Biochemist: The target is a Lar family restriction alleviation protein from Clostridium, or possibly one domain of it: MIWIECIKSIASTGKAGKCPYCGNINTDYAHVKVDNENGYLDVWCNECKKMGHISRVRINKEIKNVINLDEVHKVIPKYEITY

The starting binder is a nanobody: QVQLVESGGGLVQAGDSLRLSCAASGRIFSNLIVAWFRQAPGKEREFVAAISWGGGSTYYADSVRGRFTISKDNAKNTVNLRMNSLKSEDTAIYYCAAAYDIGINESDLEAFIDYWGQGTQVTVSS

Here is the predicted structure of the unmutated complex.
């Protein structure tokens, strides 16, 4: 998966890292809660309009930037999903 | 930086038990997940078990569930893998590994590992 290093930055810095395609730091992420314990993680580049998606991610109370499914349309752009 | 040193490997017979230990040193954060991976000759490295450092939640590969137990000792900064009912199929180099935990499921975890130990050999003879 090409987004791995961009995603790893979340845990160490609180921010998504450089876009794997263009190197730009204009990136964002969100954890989306699907049920009490599980969801998914989206990460994206606003320059390239590309995004990464990781399914079946565990959501605990220490995970930051968590949104509910009904908020997705306001927060997460509809960019091209890449792997 | 986190450093991981495995110990406890060896030669045992099928049906025996063995306890692996992973000593963690350096800058230990509550947001680490510590895992054991193993690699048999000619096979790809595979997930065995993991434990969340902060929450203590545990995860197991299906092939070891019910036989292996992962645990942590916060006072000693160690993670242990108790392996019961060993089979010849469990023969492998066992690696201790750690990542910053952002909820990544065990099936994807290997690609997110930040720190690897050097490994300890476990050989199960019949």
């Amino acid at each position: 998966m090409i987004w791995i290093e961009c995603i790893k930055s979340i845990a160490s810095t609180g921010k998504a890292g450089k876009c794997p395609y263009c190197g730009n730091i204009n990136t964002d992420y969100a954890h989306v809660k699907v049920d009490n314990e599980n969801g998914y993680l989206d990460v994206w580049c606003n320059e390239c309009k590309k995004m990464g998606h990781i399914s079946r991610v565990r959501i605990n109370k220490e995970i930051k930037n968590v949104i509910n499914l009904d908020e997705v349309h306001k927060v997460i752009p509809k960019y091209e999903i890449t792997y | 930086q986190v450093q991981l040193v495995e110990s406890g490997g060896g030669l045992v017979q099928a049906g025996d038990s063995l306890r692996l230990s992973c000593a963690a040193s350096g800058r230990i954060f509550s947001n680490l997940i510590v895992a054991w991976f193993r690699q048999a000759p000619g096979k790809e490295r595979e997930f065995v078990a993991a434990i969340s450092w902060g929450g203590g939640s545990t995860y197991y590969a299906d092939s070891v569930r019910g036989r292996f137990t992962i645990s942590k000792d916060n006072a000693k900064n160690t993670v242990n893998l108790r392996m019961n009912s060993l089979k010849s199929e469990d023969t492998a180099i066992y690696y201790c590994a750690a990542a910053y935990d952002i909820g990544i499921n065990e099936s994807d975890l290997e690609a997110f590992i930040d720190y690897w130990g050097q490994g300890t050999q476990v050989t199960v003879s019949s």

Where does it sit?

Structural biologist: Numbering each chain sequentially, the target's site spans helical I4, I7, K8, I10 and A11, strand residues H31, L41 and I54, and loop residues from R56 to I63. The nanobody meets it mainly through CDR3, with some CDR2. All structures and binding effects here come from computation, not measurement.

Biochemist: What does the first trial, Y59L/G103H, do?

Structural biologist: Y59 in CDR2 leans on target R58, and G103 in CDR3 makes a backbone-to-backbone hydrogen bond with it. The pair is expected to reduce affinity sharply. Both contacts survive and histidine reaches target I63, but binder I102 loses its backbone bond to target H31, and binder E106 its salt bridge to R58. The loop may shift to make room.

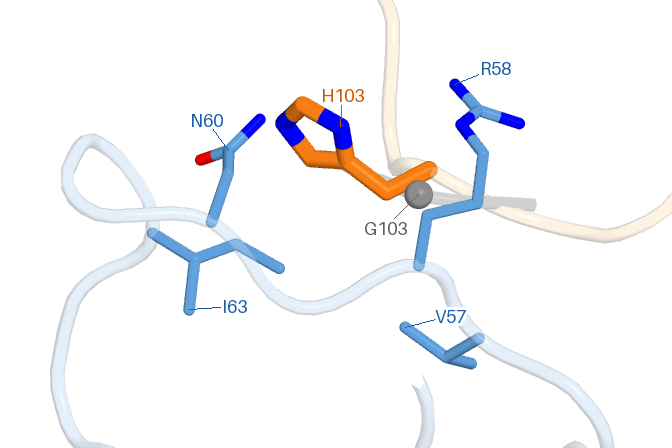
G103H beside target V57, R58, N60 and I63, with the old side chain gray, the new orange and the target blue. Only one of the repeated predictions is pictured each time, with dashes for its possible hydrogen bonds; the text follows the consensus of the predictions, so the two can differ.

Biochemist: And G103V alone?

Structural biologist: This replaces the same R58-bonded glycine, and a large drop in affinity is expected. The complex cannot be modelled reliably. Perhaps valine's branch doesn't fit where the backbones meet.

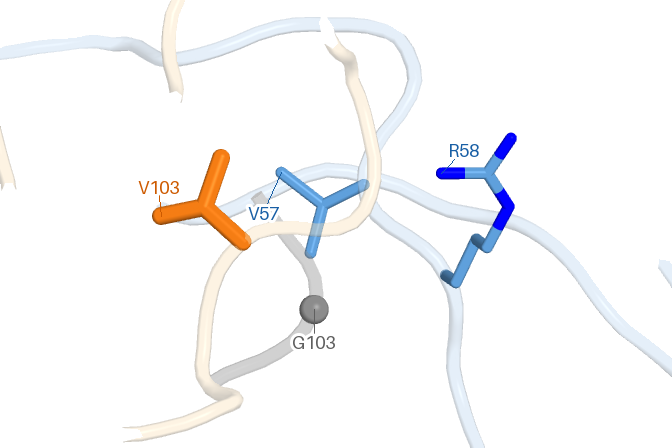
G103V laid onto the earlier design's pose, near target V57 and R58.

Biochemist: What about D101N/I102L in CDR3?

Structural biologist: D101 grazes target I63, while I102 rests against target I7 and A11 and bonds to H31. The change is expected to enhance affinity and becomes the reference. N101 and the backbone of binder G55 hydrogen-bond to target E62, while L102 keeps the old contacts and adds target I10. Removing a negative charge near E62 could help, as could fuller hydrophobic packing.

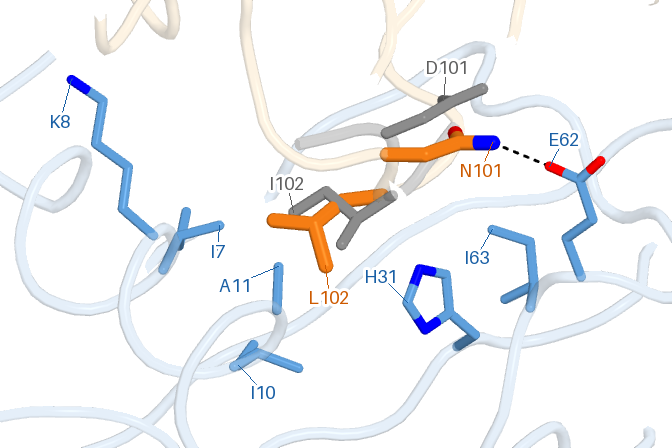
D101N/I102L among target I7, K8, I10, A11, H31, E62 and I63.

Biochemist: Does Y59F matter?

Structural biologist: It removes the hydroxyl from the ring lying against target R58. Expected affinity hardly changes, so the reference stays. Phenylalanine keeps that contact, suggesting the hydroxyl is dispensable here, although N101 loses its bond to target E62.

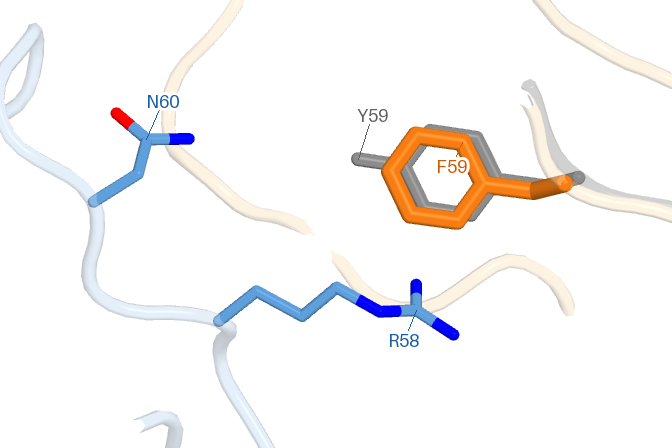
Y59F next to target R58 and N60.

Biochemist: How does I104L/F112L fare?

Structural biologist: In CDR3, I104 brushes target I54, V57 and R58, while F112 nestles among target I4, I7, K8 and I54. Together they are expected to reduce affinity greatly. L104 still makes only light contact, and L112 retains just I7. Leucine probably cannot cover the ring's hydrophobic patch, though its effect isn't isolated.

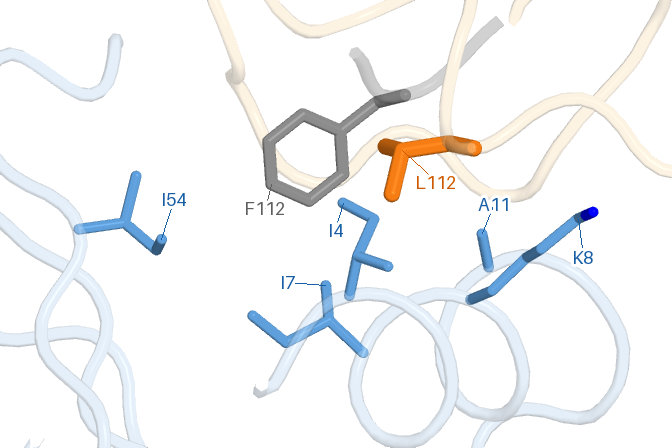
F112L with target I4, I7, K8, A11 and I54.

Biochemist: And Y100E/G103P?

Structural biologist: Y100 in CDR3 covers target A11, and G103 pairs with target R58. Expected affinity falls steeply, and no trustworthy complex emerges. Glutamate would bring charge to a nonpolar contact, and proline restricts the backbone and lacks an amide hydrogen. Either could be responsible.

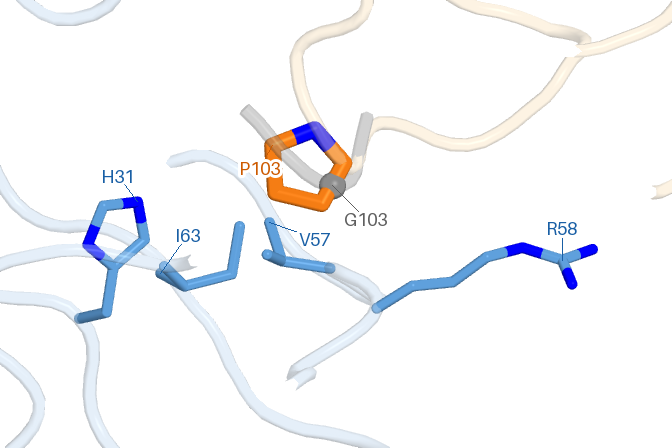
G103P near target H31, V57, R58 and I63.

Biochemist: What happens with G54W/I113Y?

Structural biologist: Binder G54 in CDR2 skims target E62, and the backbone of I113 in CDR3 bonds to target K8. These mutations are expected to reduce affinity severely. The binder's placement becomes uncertain, so contacts offer no explanation.

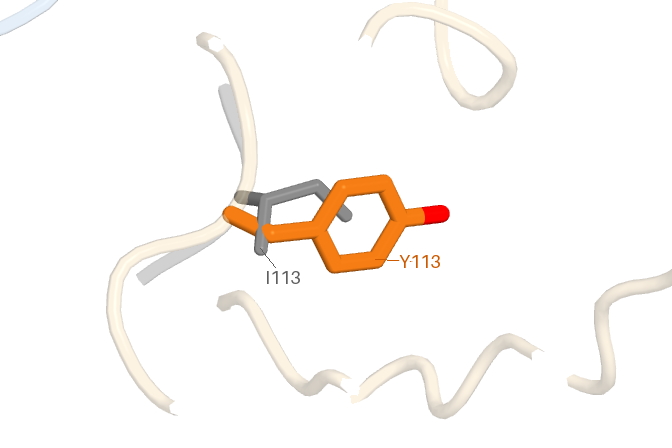
I113Y, with no target residue close enough to draw.

Biochemist: What does G103F do?

Structural biologist: It adds a ring to the glycine paired with target R58, and is expected to reduce affinity markedly. The pairing holds, and phenylalanine touches target R58, N60, E62 and I63. However, G55 and N101 lose their bonds to E62, and L102 its bond to target H31. As with histidine, new packing seems to displace the neighbours.

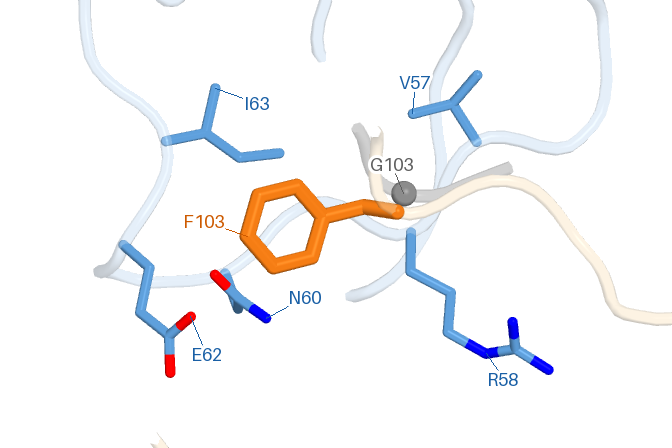
G103F beside target V57, R58, N60, E62 and I63.

Biochemist: How about N101W/I104L?

Structural biologist: N101 bonds to target E62, and I104 lightly meets target I54, V57 and R58. Lower affinity is expected. Leucine's contacts resemble isoleucine's, but tryptophan only grazes the target, and neither it nor G55 bonds to E62. Losing those bonds without firm packing in return may be the cost.

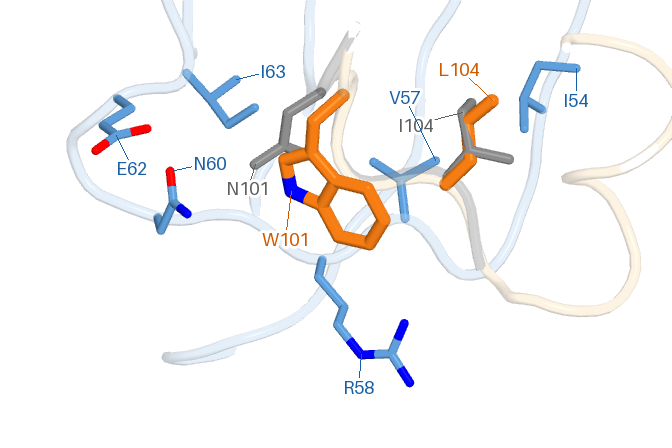
N101W/I104L with target I54, V57, R58, N60, E62 and I63.

Biochemist: And G103V on the current reference?

Structural biologist: The glycine still pairs with target R58, and valine is again expected to reduce affinity drastically, with no dependable structure. The changes at 101 and 102 apparently don't relieve the need for glycine's small size or flexibility.

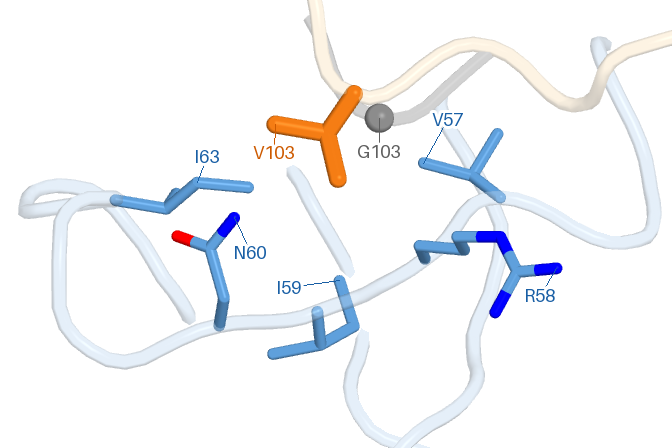
G103V near target V57, R58, I59, N60 and I63.

Biochemist: What comes of S52E/I113N?

Structural biologist: S52 in CDR2 just reaches target E62, and I113's backbone bonds to target K8. Affinity is expected to stay about level, so the reference stands. E52 brushes target N60 and N113 brushes K8, while the G55 and N101 bonds to E62 disappear. The contacts don't explain this tolerance, but those bonds may not be essential.

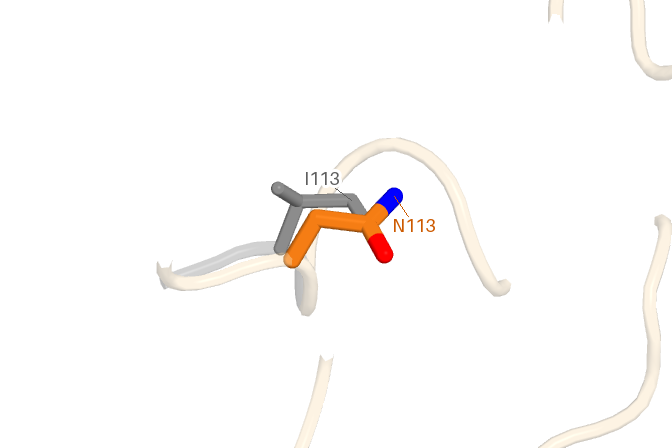
I113N, with no target residue near enough to show.

Biochemist: What about L102I/E106D?

Structural biologist: L102 lies against target I7, I10 and A11 and bonds to H31, while E106 in CDR3 forms a salt bridge with target R58. The pair is expected to reduce affinity. All those contacts persist, so they don't explain it. Altered branching or the shorter acid might fit less well.

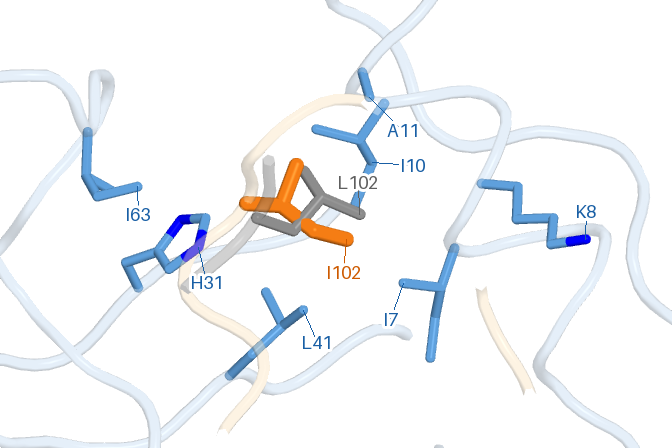
L102I among target I7, K8, I10, A11, H31, L41 and I63.

Biochemist: And N105W?

Structural biologist: N105 in CDR3 makes glancing contact with target R56 and R58. Tryptophan is expected to enhance affinity, giving a new reference. It settles against R58, plausibly because a broad aromatic face suits arginine. Binder S52 and S57 gain hydrogen bonds to target E62, and Y59 to target N60. E106 trades R58 for R56, and I113 loses its bond to target K8.

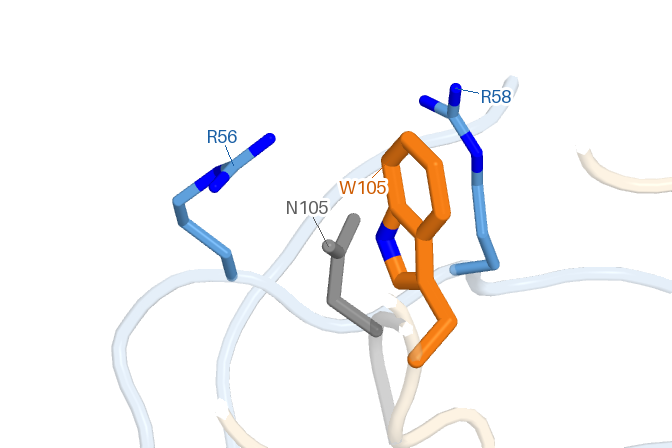
N105W beside target R56 and R58.

Biochemist: How does S52R/W105D compare?

Structural biologist: S52 now bonds to target E62, and W105 rests on target R58. Replacing both is expected to reduce affinity. R52 forms a salt bridge with E62 and D105 a backbone bond with target R56, but the S57 and Y59 hydrogen bonds vanish. Complementary charges apparently don't make up for the ring and those bonds.

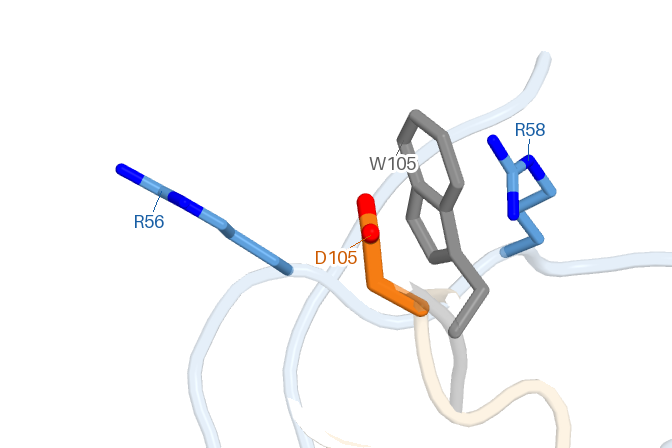
W105D beside target R56 and R58.

Biochemist: What does I33L/E106G do?

Structural biologist: I33 in CDR1 has no steady target contact, and E106 has its salt bridge to target R56. Affinity is expected to rise, and this becomes the reference. Neither new residue holds the target steadily, and binder D108 loosens from target I54, so contacts don't explain the gain. Either mutation might help CDR3 settle.

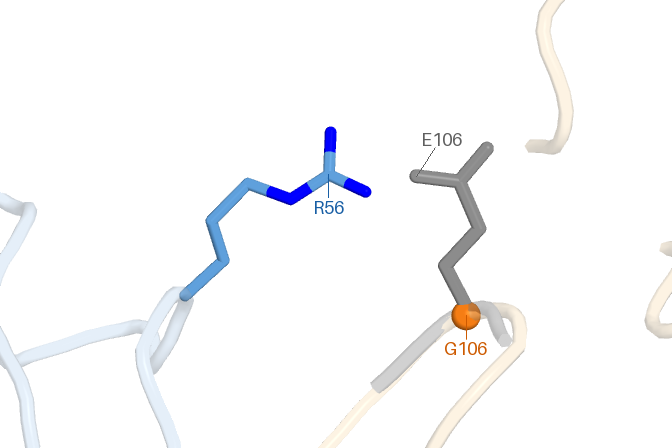
E106G near target R56.

Biochemist: And Y100L/I104F?

Structural biologist: Y100 sits on target A11, and I104 on target I54. The combination is expected to reduce affinity. Yet L100 adds target S12, and F104 adds target I7, L41 and V57. More contact need not mean a better fit, and the cause is unclear.

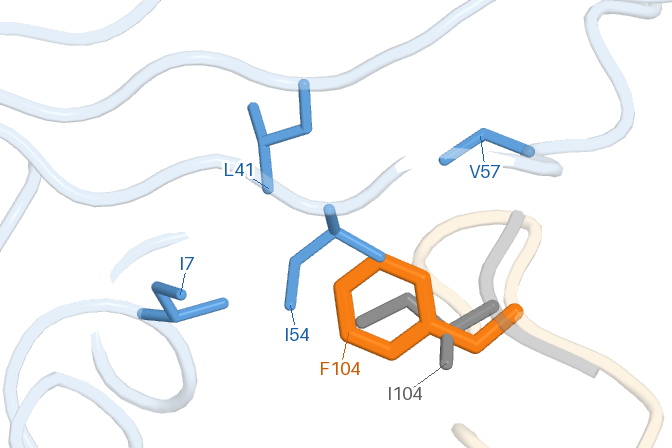
I104F among target I7, L41, I54 and V57.

Biochemist: What about G55R/W105S?

Structural biologist: G55 in CDR2 skims target E62, and in this reference W105 only lightly meets target R56 and R58. A large loss of affinity is expected. R55 contacts E62 but also approaches the positive target K61, while S105 has no steady contact. Repulsion, loss of the ring or both could be responsible.

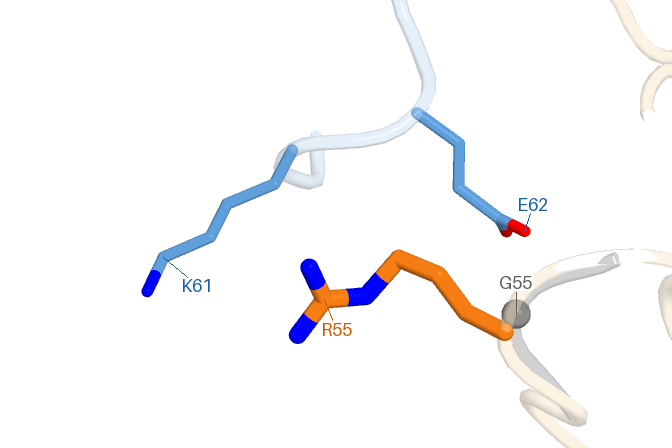
G55R next to target K61 and E62.

Biochemist: How does L102V/F112P fare?

Structural biologist: L102 covers target I7, I10 and A11, and F112 covers target I4, I7, K8 and I54. This is expected to reduce affinity heavily, and no credible complex is predicted. Shrinking both side chains probably strips away much of the grip on the helix.

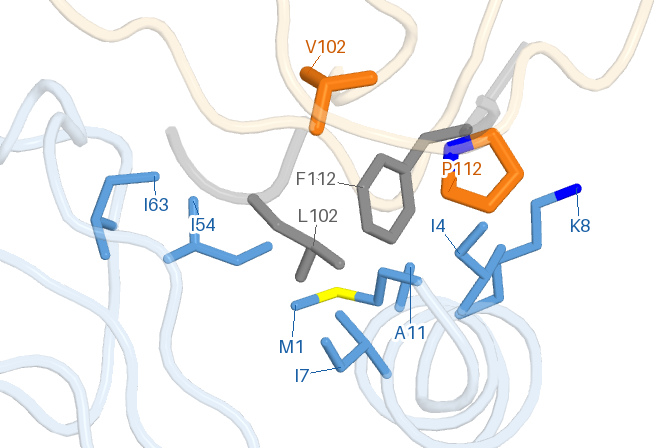
L102V/F112P laid onto the earlier design's pose, near target M1, I4, I7, K8, A11, I54 and I63.

Biochemist: And D108V?

Structural biologist: D108 in CDR3 grazes target I54. Expected affinity is essentially unchanged, and the reference stays. Valine makes firmer contact with I54 and W105 bonds to the backbone of target R56, but neither seems to add much.

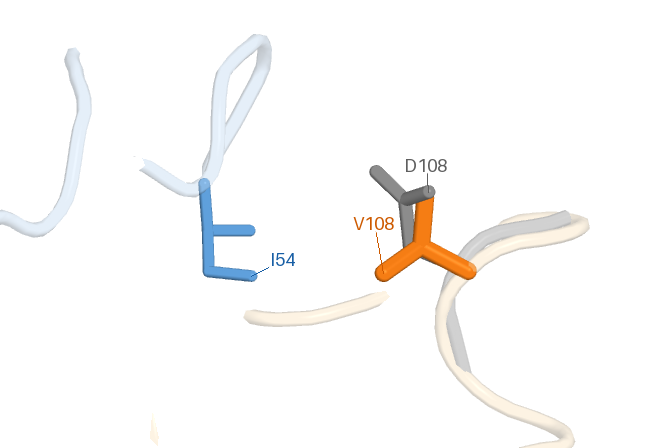
D108V beside target I54.

Biochemist: Which design is best overall?

Structural biologist: The one carrying I33L/D101N/I102L/N105W/E106G, with a confidently modelled interface and much higher expected affinity than the start: QVQLVESGGGLVQAGDSLRLSCAASGRIFSNLLVAWFRQAPGKEREFVAAISWGGGSTYYADSVRGRFTISKDNAKNTVNLRMNSLKSEDTAIYYCAAAYNLGIWGSDLEAFIDYWGQGTQVTVSS

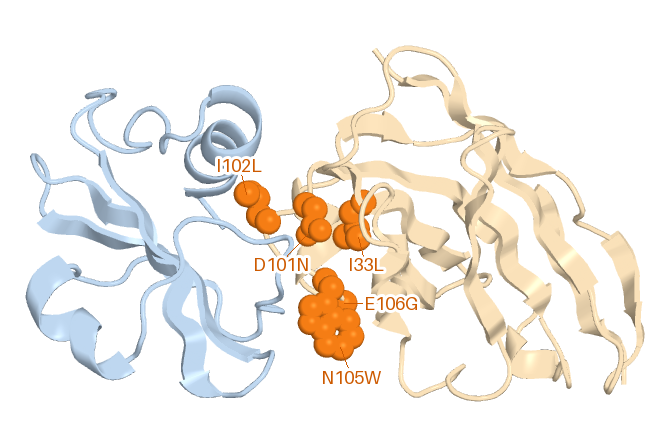
The final complex, with the target pale blue, the binder pale orange and side chains that differ from the start as orange spheres.

Biochemist: So what does this target want from a binder?

Structural biologist: The predictions favor hydrophobic cover on the target's helix and I54, supplied by binder Y100, L102, I104 and F112, with D114 pairing with target K8. Most clearly, they favor glycine at 103, its backbone bonded to target R58, beside L102's backbone bond to target H31. Near target R58 they favor aromatic residues at 59 and 105, and around target E62, neutral hydrogen-bond donors such as binder S52, S57 and N101. An acid at 106 appears unnecessary.

They argue against any tested substitute for G103. Judging from paired mutations, they also disfavor smaller residues at 102 or 112, phenylalanine at 104, and arginine at 55 near target K61.